Designing a minibinder for a GntR family regulator

The binder covered a largely helical surface of a GntR family regulatory protein from Bacillota, reaching onto a neighbouring strand and loops. Nonpolar side chains and an exposed glycine lay among arginines, lysines and small polar groups. All structures and effects on binding described here were computed, not measured.

Target sequence: MFFIDTLSEVPIYTQICNGIIKEIAEGNLKNGDELPSVRQLAKDFGINPMTVNKAYGILKSENIIEIDRRIGSIVYVRCTKKILKT

Starting design, a 93-residue minibinder: SLEEEIEEVKRRLRKVRRRMRVVEAILQKLPRAVDLAEEAVEASGSEEDKRVLKALKDIEDEVGYIYFDLFDEEYDLKEELEELEEELEEERQ

At the start, binder helix 1 rested on target P49 and M50. Helix 2 laid aromatic side chains along the target and used acidic ones to pair with target R39, K60 and R69. Each candidate was made from, and compared with, the best design so far, called the reference.

The first candidate combined F68L and D69Q, and its predicted binding was weaker. In the reference, binder F68 lay against target N53, Y56, G57, K60 and I67, while D69 formed a salt bridge with target R69. A smaller side chain and a lost charge could both have mattered, but the candidate could not be placed reliably.

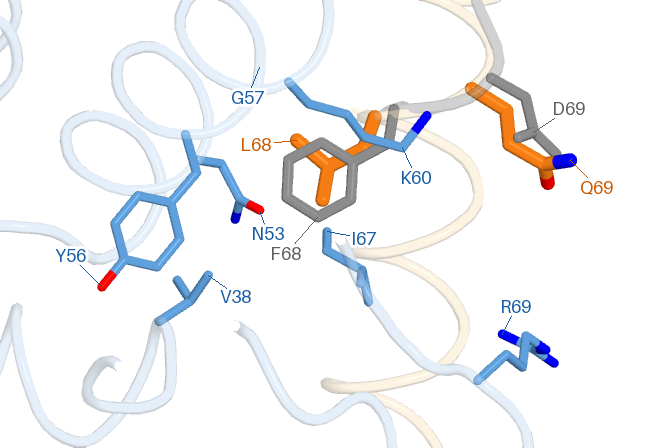
F68L and D69Q, with old side chains in gray, new ones in orange and target residues, including Y56, I67 and R69, in blue. Each close-up shows one of several predicted models, with close polar atoms joined by dashes; the text counts only contacts that most of the models share.

P31L with D72Y was predicted to impair binding. Binder P31 had touched target P49, and D72 had made a salt bridge with target K60 and a hydrogen bond to target S61. A bulky, neutral tyrosine cannot keep that charge pair, although the uncertain model left the cause open.

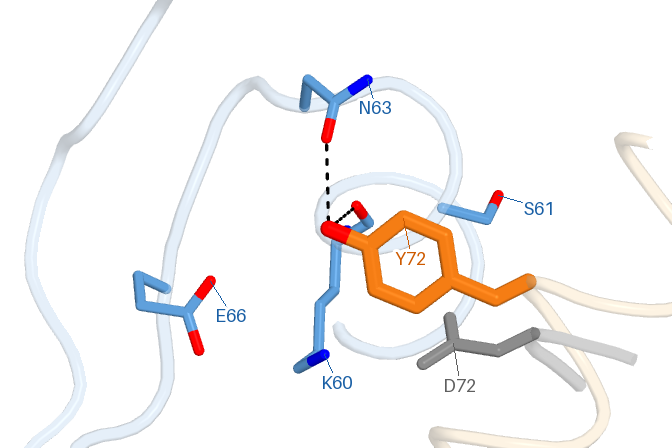
D72Y beside target K60 and S61.

E24D and D72R together left predicted binding about the same. The shorter D24 on helix 1 only grazed target M50, and R72 leaned on target S61 while bringing its positive charge near target K60. Binder D69 lost its salt bridge, but new contacts, including binder F71 with target K54, may have compensated. The changes were not kept.

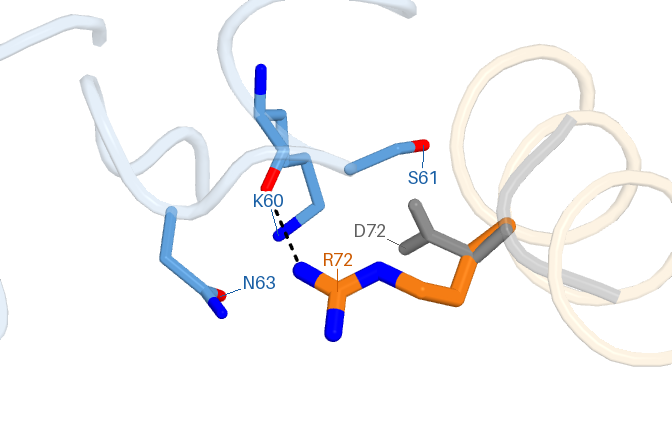
D72R with target K60, S61 and N63.

Y67T and D72T, both on helix 2, were predicted to destabilize the complex. The ring of Y67 had covered target M50 and N53, a span threonine would struggle to match, and position 72 gave up its charge. With no dependable binding arrangement, neither change could be singled out.

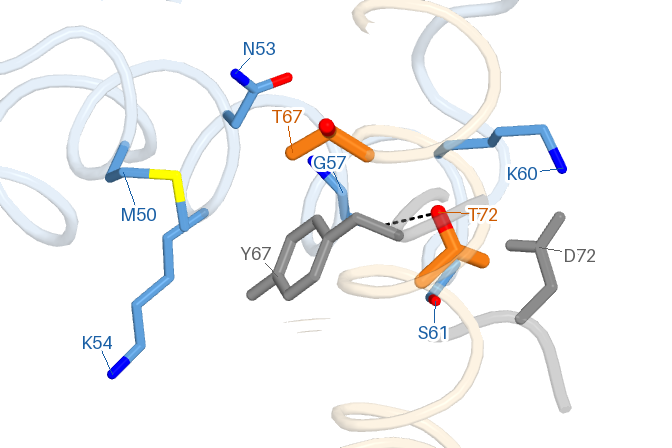
Y67T and D72T near target M50, N53, K60 and S61.

With G64M alone, predicted binding was stronger. The glycine on helix 2 had made no lasting contact, whereas methionine reached target V38. Added nonpolar packing, perhaps helped by methionine's greater preference for helices, apparently outweighed the loss of salt bridges from binder D61 and D69 to target R39 and R69. This candidate became the reference.

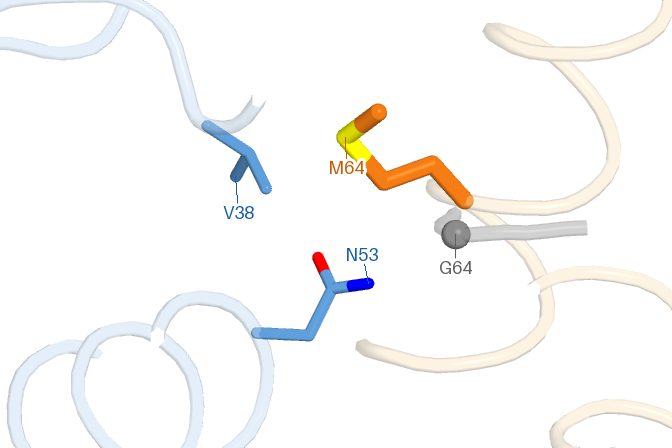
G64M next to target V38 and N53.

D69E made no appreciable difference to predicted binding and was not retained. Binder D69 now had no steady partner, and the longer glutamate merely brushed target K60. Contacts shifted elsewhere, but keeping the same charge at a loosely engaged position seemed to matter little.

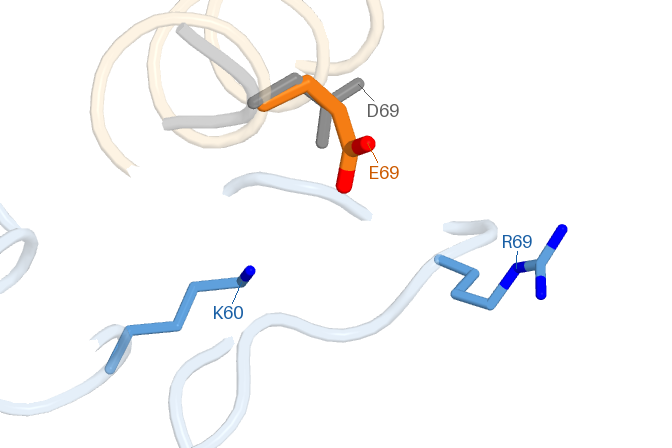
D69E with target K60 and R69.

Pairing L27Y with F71M weakened predicted binding. On helix 1, Y27 extended the leucine's contact with target M50 to P49 and N53, while binder Y67 lost its hold on target N53. On helix 2, F71 had touched target K54, G57 and I58, but M71 kept only G57. Either competition between the tyrosines or thinner packing at 71 could have been responsible.

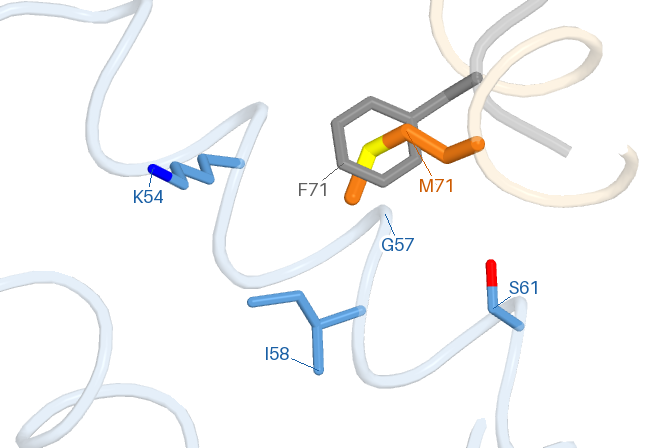
F71M facing target K54, G57, I58 and S61.

Y67T with D72N was predicted to impair binding severely. The changes removed the ring over target M50 and N53 and the negative charge opposite target K60. No trustworthy pose emerged, but another setback involving Y67T suggested that position 67 benefited from a large side chain.

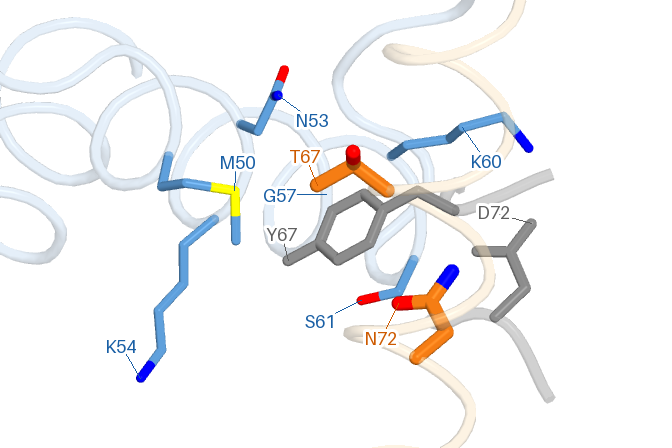
Y67T and D72N alongside target M50, N53, K60 and S61.

A candidate carrying Q28F, K57Q, Y67S and F68Q had weaker predicted binding. F28 lost the glutamine's hydrogen bond to target N48, and Q57 gave up a faint contact with target R39. S67 and Q68 both hydrogen-bonded to target N53, and Q68 also to target R69, but the rings' packing against target M50, Y56, G57 and K60 was gone. The new polar bonds probably did not repay that loss, since polar groups must shed water to form them.

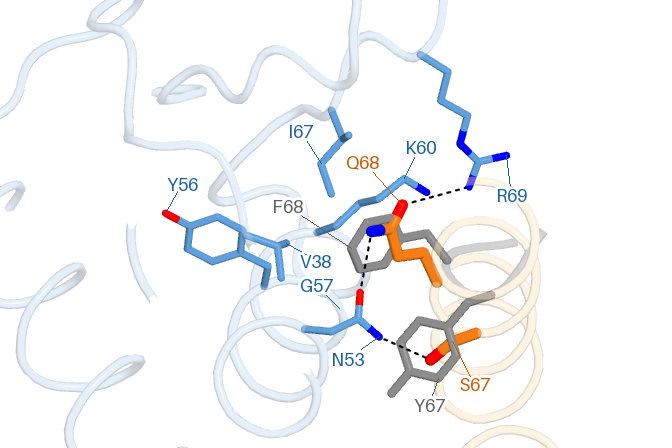
Y67S and F68Q among target N53, Y56, I67 and R69.

P31I and D72T were predicted to stabilize the complex, and both were carried forward. I31 touched target M50 as well as P49, and replacing proline may also have steadied helix 1. T72 hydrogen-bonded to target K60 and S61, so a salt bridge at this position appeared dispensable. The credit could not be divided, though the result cast further suspicion on Y67T in its earlier pairing with D72T.

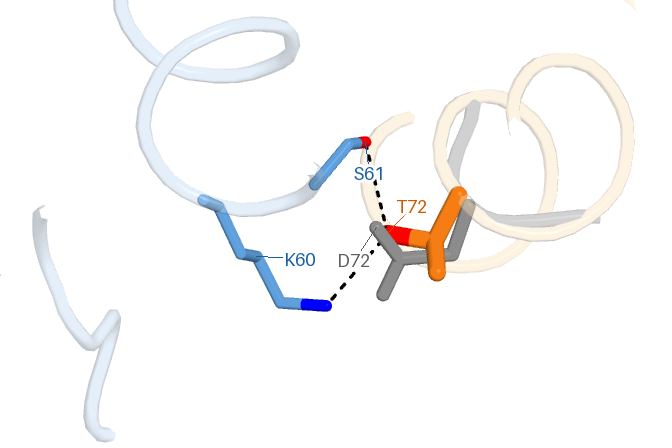
D72T beside target K60 and S61.

With D61S, F68Y, T72R and Y75M, predicted binding was much weaker. Binder D61 had lacked a steady partner, but F68 had sat against target G57 and its neighbours, T72 had bonded to target K60 and S61, and Y75 to target E62. A buried hydroxyl at 68 or an arginine near target K60 might have been costly, although R72 had been tolerated earlier. The model was too uncertain to tell.

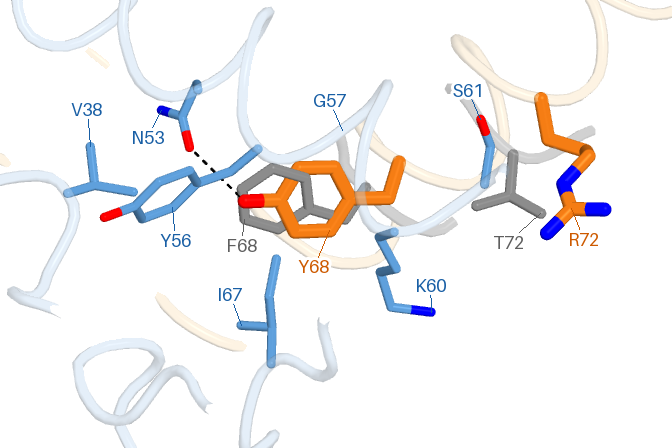
F68Y and T72R near target Y56, G57, K60 and S61.

The combination of L36A, K57E, F68M and F71M was predicted to improve binding and became the reference. Positions 36 and 57 made no steady target contact before or after. M68 kept the phenylalanine's partners except target Y56, and M71 this time held target K54, G57 and I58. Binder E24 gained a salt bridge with target K54, I31 a backbone hydrogen bond with target R39, and M64 a contact with target N53. Flexible methionines may have let the helices settle differently, but no change was tested alone.

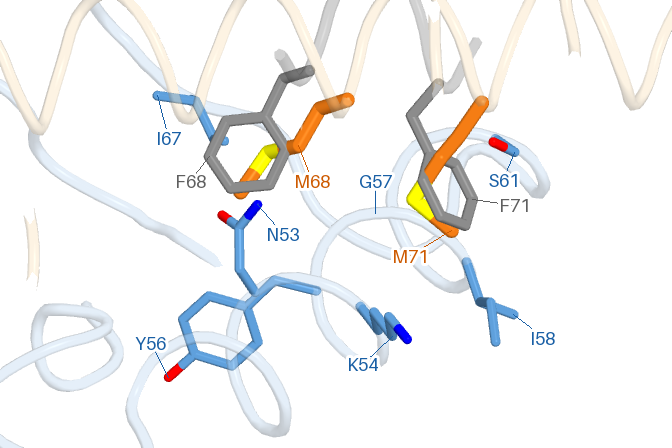
F68M and F71M with target N53, K54, G57, I58 and I67.

V34I, M71L, T72F and Y75F were predicted to destabilize the complex greatly. Phenylalanine at 72 could not reproduce the threonine's hydrogen bonds to target K60 and S61, and branched leucine may have fitted over target G57 less well than methionine. Binder V34 had touched target R39, and Y75 target S61 and E62. The candidate's own contacts could not be established.

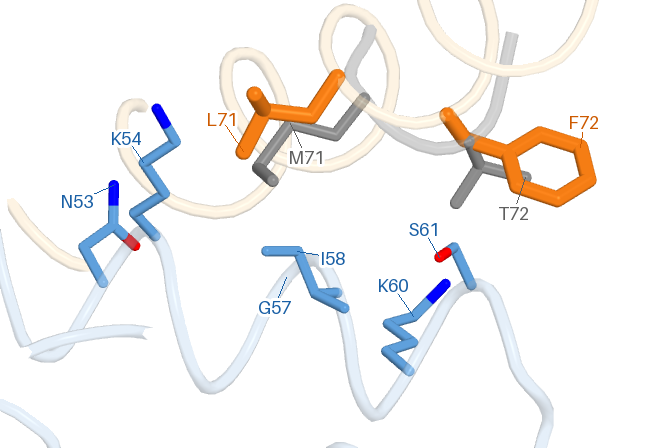
M71L and T72F opposite target G57, I58, K60 and S61.

The single change M64Q gave weaker predicted binding. Glutamine still lay against target V38 and N53 and even added hydrogen bonds to N53. However, binder E24 lost its salt bridge, M68 lost target K60 and M71 lost target I58. Together with the glycine result, this suggested that position 64 needed both reach and nonpolar character.

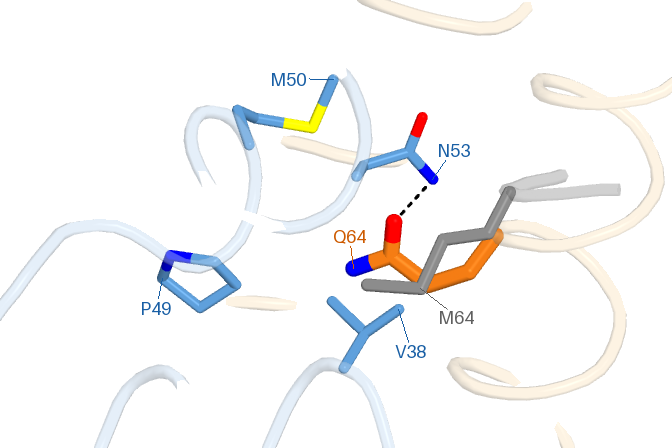
M64Q among target V38, P49, M50 and N53.

V34S, on helix 1, was predicted to impair binding. Valine had rested against target R39, whereas serine made no stable contact. That arginine lost its bonds with binder I31, D35 and E38 and paired instead with binder E57 and D61 on helix 2. The valine probably helped hold it against helix 1, an arrangement the replacement salt bridges did not seem to equal.

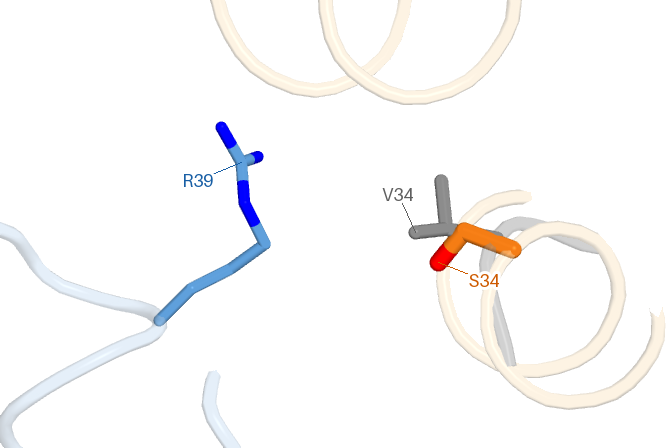
V34S next to target R39.

For V34F, Y65Q, I66M and Y75V together, predicted binding was weaker. F34 still touched target R39, but binder E38 lost its salt bridge there. Y65 had contacted target I67, R69 and S73, of which Q65 kept only R69. M66 lost a marginal contact, and V75 scarcely reached target S61. Reduced coverage after removal of the tyrosines was a plausible cause, though not an isolated one.

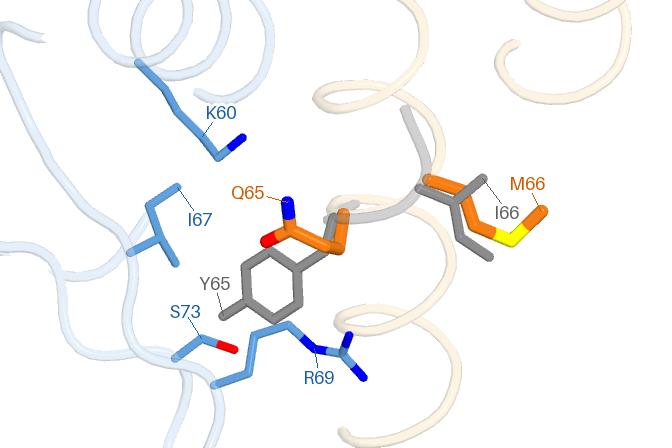
Y65Q and I66M near target I67, R69 and S73.

The best design was the candidate that added L36A, K57E, F68M and F71M to the retained G64M, P31I and D72T. Its predicted binding was much stronger than that of the starting design, and its interface was modelled with confidence.

Final sequence: SLEEEIEEVKRRLRKVRRRMRVVEAILQKLIRAVDAAEEAVEASGSEEDKRVLKALEDIEDEVMYIYMDLMTEEYDLKEELEELEEELEEERQ

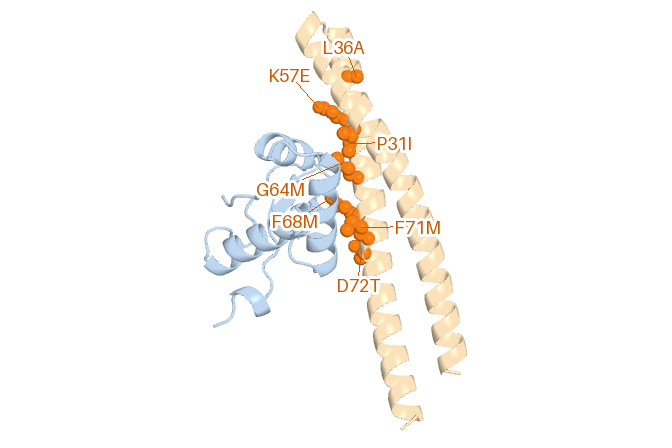
The whole final complex, with the target in pale blue, the binder in pale orange and side chains that differ from the start as orange spheres.

Overall, the predictions favored a nonpolar ridge on binder helix 2, with M64 against target V38 and N53, and M68 and M71 around target G57. Tyrosines flanked it, with Y65 on target I67, R69 and S73, Y67 on target M50, and Y75 on target S61 and E62. A small hydrogen-bonding side chain at 72 suited target K60 and S61. On helix 1, the favored design put aliphatic L27 and I31 on target M50 and V34 on target R39, while acidic binder residues, including E24, D35 and E38, met the target's positive charges.

The evidence was clearest for nonpolar side chains at 64 and 34, where single changes to polar ones weakened predicted binding. Less directly, the combined changes argued against shrinking the flanking tyrosines, putting an aromatic ring at 72, or trading broad packing for extra hydrogen bonds.